Scientist: A phenylalanine sits in a loop at this site on an AraC family transcriptional regulator from Paenibacillus contaminans.

The target sequence is: METENLLPKILEIEARRVVGLGNIGKEHVNIAEVWPSFFSRIHEIRGRKNELETIGAMKLNDFGYLACVEVDELKDVPDGMFSFEIPKGKYVLLTHKGPLSKIGETFDKLMNWIKANNFEESNIVTVEVYDHRFKGEDEDSEFDSYIELKQINS

The starting minibinder, of 87 residues, is: MEERFTEREMAAFMILRLLPYYIRLAKRYMENEPTRKAVKATLNENMEVFRRQFPEMSPRAKRAVRAFLKNSDEFDEIVDIFEDIRR

How are replacements in the binder judged?

Colleague: Structures and outcomes alike are computed rather than measured, with each effect drawn from comparing predicted interfaces. Every step is compared with the parent sequence, the best design so far.

Scientist: What do leucine 25 to lysine and arginine 28 to valine do in helix 1?

Colleague: Predicted affinity rises, and both are kept. Leu25 lies against target Leu60, Phe63 and Phe107; Lys25 keeps Phe63, meets Asn61 and hydrogen-bonds to the Asp62 backbone. Val28 gives up arginine's contacts, including a salt bridge to target Glu121. Lysine's greasy stem and polar tip may suit this loop, but neither replacement is isolated.

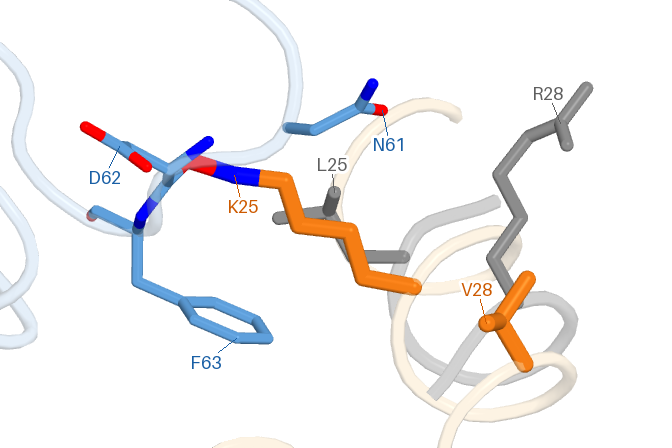
Leucine 25 to lysine and arginine 28 to valine near target Asn61, Asp62 and Phe63, with old side chains gray, new ones orange and target residues blue. Only one of the repeated predictions is pictured each time, with dashes for its possible hydrogen bonds; the text follows the consensus of the predictions, so the two can differ.

Scientist: And methionine 14 to leucine and lysine 25 to isoleucine, with alanine 64 to lysine in helix 3?

Colleague: That variant is predicted to bind far more weakly. It alters the residues touching target Trp35, Tyr130 and the Phe63 loop, but cannot be placed reliably, so the cause is unclear.

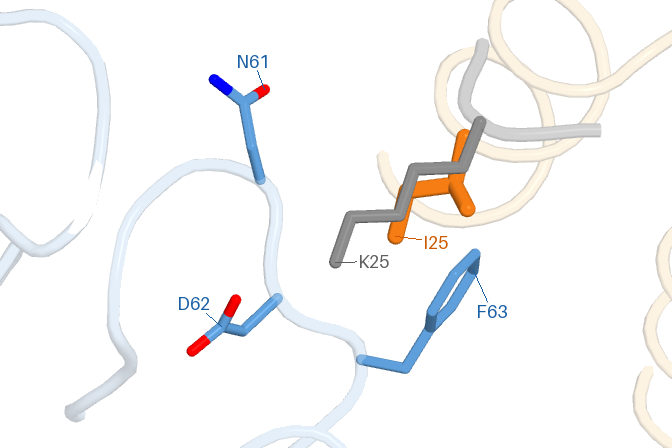
Lysine 25 to isoleucine, overlaid on the parent's pose beside target Asn61, Asp62 and Phe63.

Scientist: What about methionine 14 to isoleucine alone?

Colleague: It is computed to be unfavorable. Met14, in helix 1, rests against target Trp35 and Tyr130. A shorter, branched side chain may fit those rings poorly, though there is no dependable structure to show it.

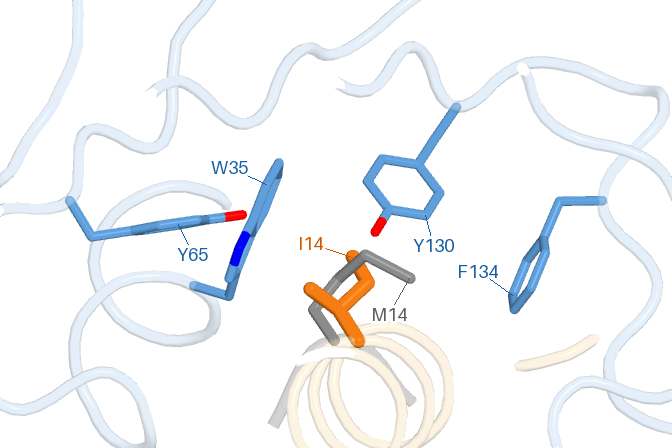
Methionine 14 to isoleucine near target Trp35, Tyr130 and Phe134.

Scientist: How does proline 20 to valine fare?

Colleague: It is predicted to bind more tightly and joins the parent sequence. Pro20 has no lasting contact, and Val20 only grazes target Ile103, while binder Tyr22 gains target Val29. Since proline disrupts helical hydrogen bonding, the benefit may come from a more regular helix 1.

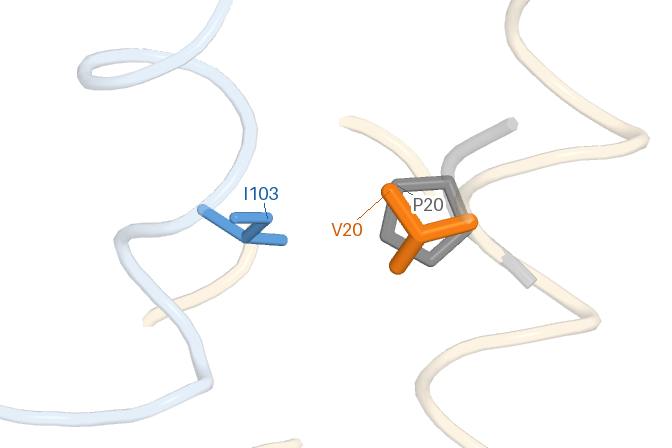
Proline 20 to valine beside target Ile103.

Scientist: And alanine 11 to methionine, in the same helix?

Colleague: Predicted affinity falls. Ala11 nestles against target Trp35, Pro36 and Phe39, whereas Met11 loses Trp35. The space probably suits a small side chain.

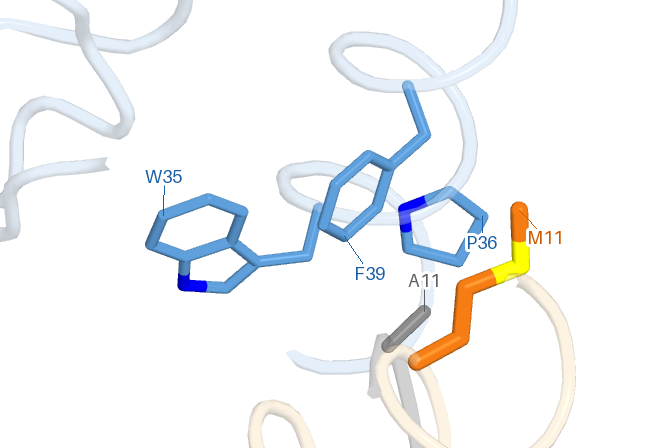
Alanine 11 to methionine near target Trp35, Pro36 and Phe39.

Scientist: What of glutamate 7 to aspartate and leucine 18 to methionine in helix 1, with glutamine 53 to asparagine in helix 2?

Colleague: Predicted binding is about the same, so the parent sequence stays. Met18 adds target Val34 and Trp35 to leucine's Ile31 and Tyr65. Asp7 still meets target Phe39, and Asn53 loses a faint contact with target Ala32. Touching more residues need not improve a design.

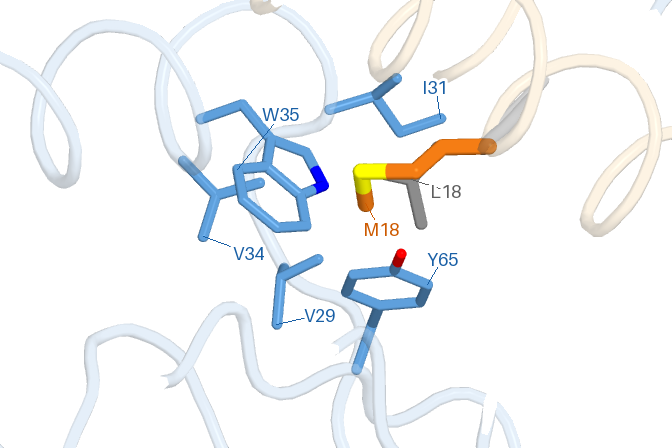
Leucine 18 to methionine among target Ile31, Val34, Trp35 and Tyr65.

Scientist: Suppose the step is phenylalanine 5 to histidine, glutamate 7 to aspartate and arginine 17 to tyrosine?

Colleague: By the model, that is far less likely to bind. In helix 1, Tyr17 reaches target Phe107 but trades arginine's salt bridge to target Glu128 for a hydrogen bond. His5, in the opening loop, loses target Phe134, Lys135 and Gly136, and Asp7 leaves target Phe39. Lost charge pairing and lost packing could both contribute.

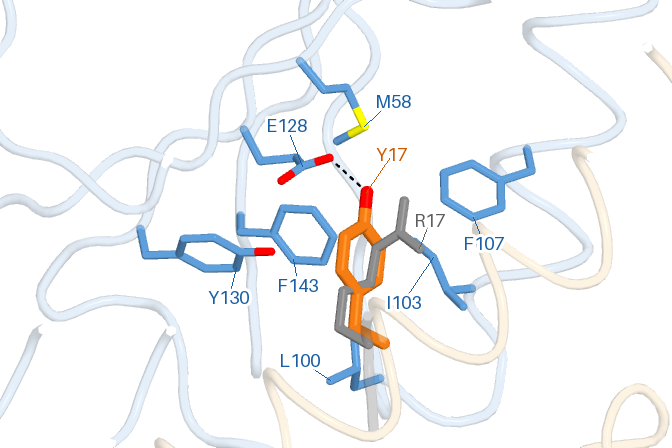
Arginine 17 to tyrosine near target Leu100, Ile103, Phe107 and Glu128.

Scientist: And glutamate 3 to alanine, in that opening loop?

Colleague: Predicted affinity is essentially unchanged, and Glu3 stays. Neither side chain holds a contact with the target.

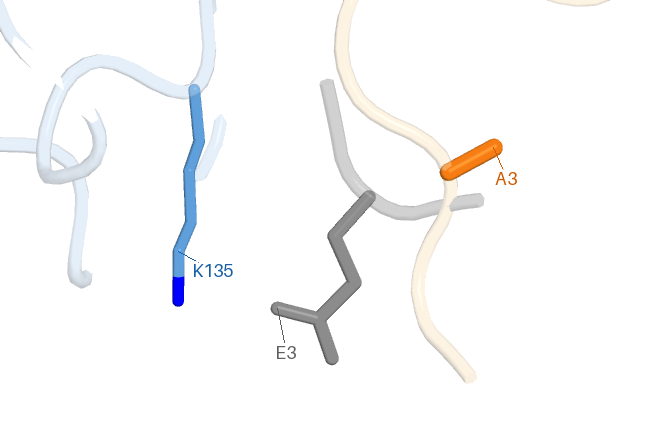
Glutamate 3 to alanine, shown with target Lys135.

Scientist: What about its neighbor, glutamate 2 to asparagine?

Colleague: This is computed to be favorable and is carried forward. Glu2 has no steady partner and Asn2 merely brushes target Lys135, so the contacts hardly explain the gain.

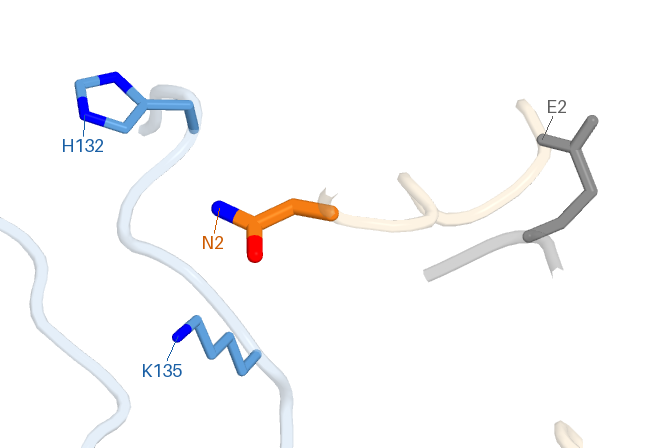
Glutamate 2 to asparagine, shown with target His132 and Lys135.

Scientist: How about phenylalanine 5 to tyrosine with tyrosine 21 to glutamate?

Colleague: The pair is predicted to bind worse. Tyr5 keeps target Lys135 but loses Phe134 and Gly136. Glu21, in helix 1, still touches target Met58 but lacks tyrosine's hydrogen bond to the Lys59 backbone. Either position may tolerate added polarity poorly.

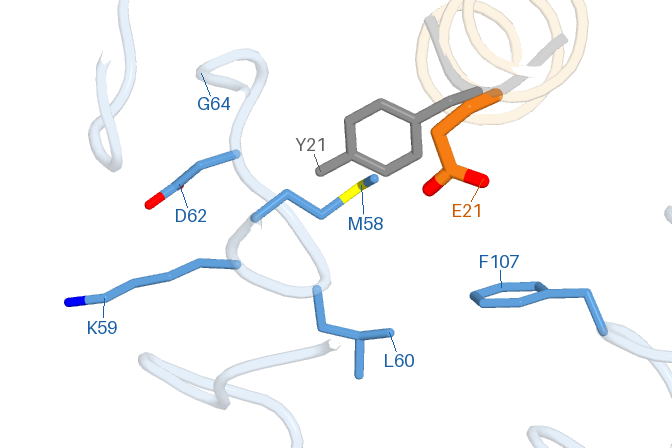
Tyrosine 21 to glutamate near target Met58, Lys59 and Asp62.

Scientist: What happens with methionine 14 to isoleucine, lysine 25 to isoleucine and alanine 67 to lysine?

Colleague: Predicted affinity falls sharply. Ile14 misses target Phe134, which Met14 reaches in this parent sequence. Ile25 loses target Phe63, and its side chain cannot hydrogen-bond to the Asp62 backbone. In helix 3, Lys67 gains a hydrogen bond to the backbone of target Glu137, apparently too little to compensate.

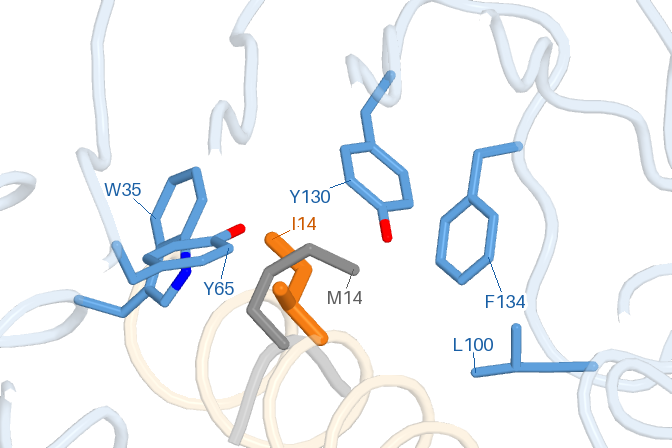
Methionine 14 to isoleucine among target Trp35, Leu100, Tyr130 and Phe134.

Scientist: And glutamate 7 to glutamine, phenylalanine 13 to tyrosine and asparagine 71 to serine?

Colleague: Together they are computed to be unfavorable. Gln7 retains target Phe39, and Tyr13, in helix 1, retains target Leu100, Phe134 and Gly136. Ser71, in helix 3, loses a backbone hydrogen bond to target Lys102. That loss, or tyrosine's hydroxyl in nonpolar surroundings, might be responsible.

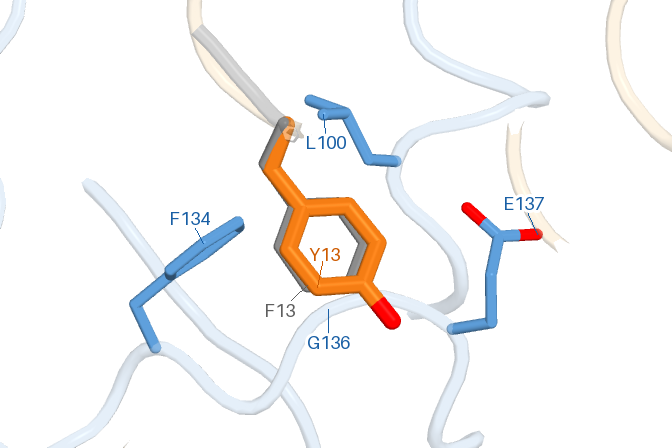
Phenylalanine 13 to tyrosine beside target Leu100, Phe134 and Gly136.

Scientist: What does methionine 14 to isoleucine do alone in the current parent sequence?

Colleague: It is predicted to bind much more weakly. Ile14 keeps target Trp35 and Tyr130 but again loses Phe134, and binder Tyr21, Tyr22 and Lys25 lose hydrogen bonds to the target backbone. Methionine's flexible reach probably helps seat the whole helix.

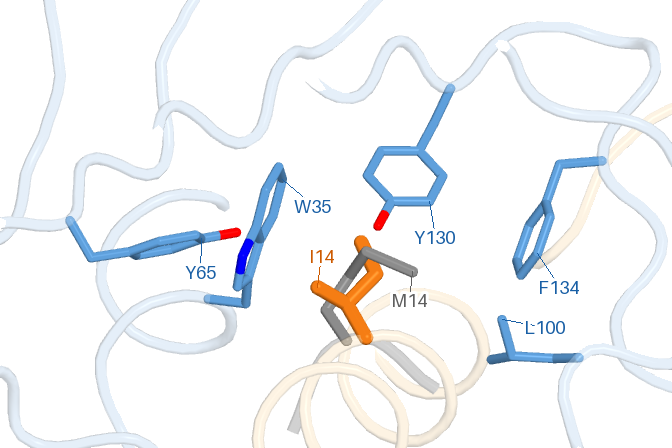
Methionine 14 to isoleucine with target Trp35, Tyr65, Tyr130 and Phe134.

Scientist: What about glutamate 7 to phenylalanine, with threonine 35 to isoleucine and alanine 38 to glutamate in helix 2?

Colleague: This variant is predicted to bind better, and all three are kept. Phe7 covers target Ile42 as well as Phe39, plausibly suiting that nonpolar patch better than a carboxylate. Ile35 offers target Phe63 a greasier partner than threonine, and Glu38 hydrogen-bonds to target His28, which alanine scarcely reaches. The credit cannot be divided among them.

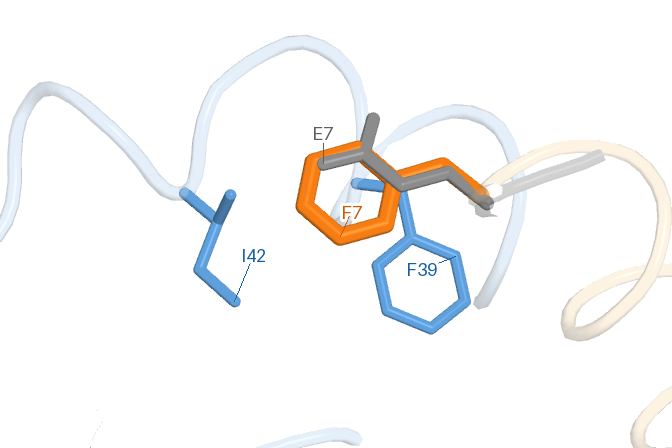
Glutamate 7 to phenylalanine beside target Phe39 and Ile42.

Scientist: And methionine 10 to serine, in helix 1?

Colleague: Predicted affinity falls steeply. Met10 spans target Phe39, Tyr130 and Phe134, while Ser10 reaches only Phe39, and binder Ala11 loses target Trp35. Small, polar serine probably leaves this aromatic pocket underfilled.

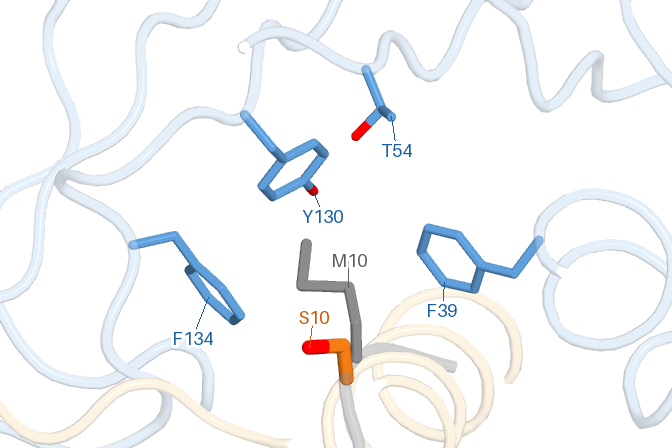
Methionine 10 to serine near target Phe39, Tyr130 and Phe134.

Scientist: Which design comes out best?

Colleague: The one carrying Asn2, Phe7, Val20, Lys25, Val28, Ile35 and Glu38. It is predicted to bind far more tightly than the start, with a confidently modelled interface.

Its sequence is: MNERFTFREMAAFMILRLLVYYIRKAKVYMENEPIRKEVKATLNENMEVFRRQFPEMSPRAKRAVRAFLKNSDEFDEIVDIFEDIRR

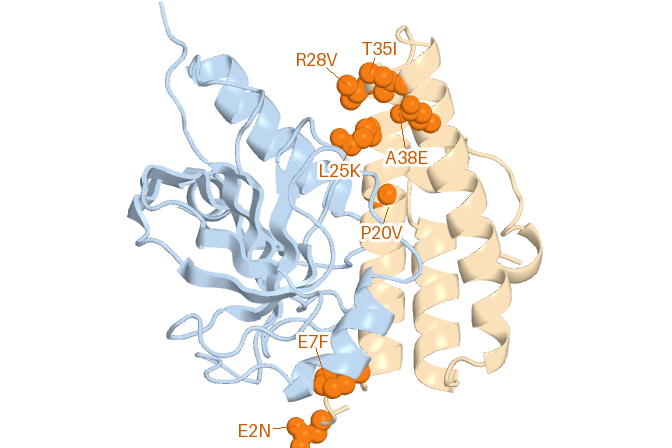
The final complex, with the target pale blue, the binder pale orange and side chains that differ from the start as orange spheres.

Scientist: So what does this target want from a binder?

Colleague: The predictions favor a helix with long, flexible Met10 and Met14 against the target's aromatic cluster, a small Ala11, and valine over proline at 20. With less certainty, since these come from combined steps, they favor binder Phe5, Phe7 and Phe13 on nonpolar patches, Arg17 paired with target Glu128, and Tyr21 and Lys25 hydrogen-bonding to the backbone of the target's Phe63 loop. The same caution applies to Ile35 against that phenylalanine and Glu38 beside target His28. They argue against branching at binder position 14, a small polar residue at 10, and bulk at 11.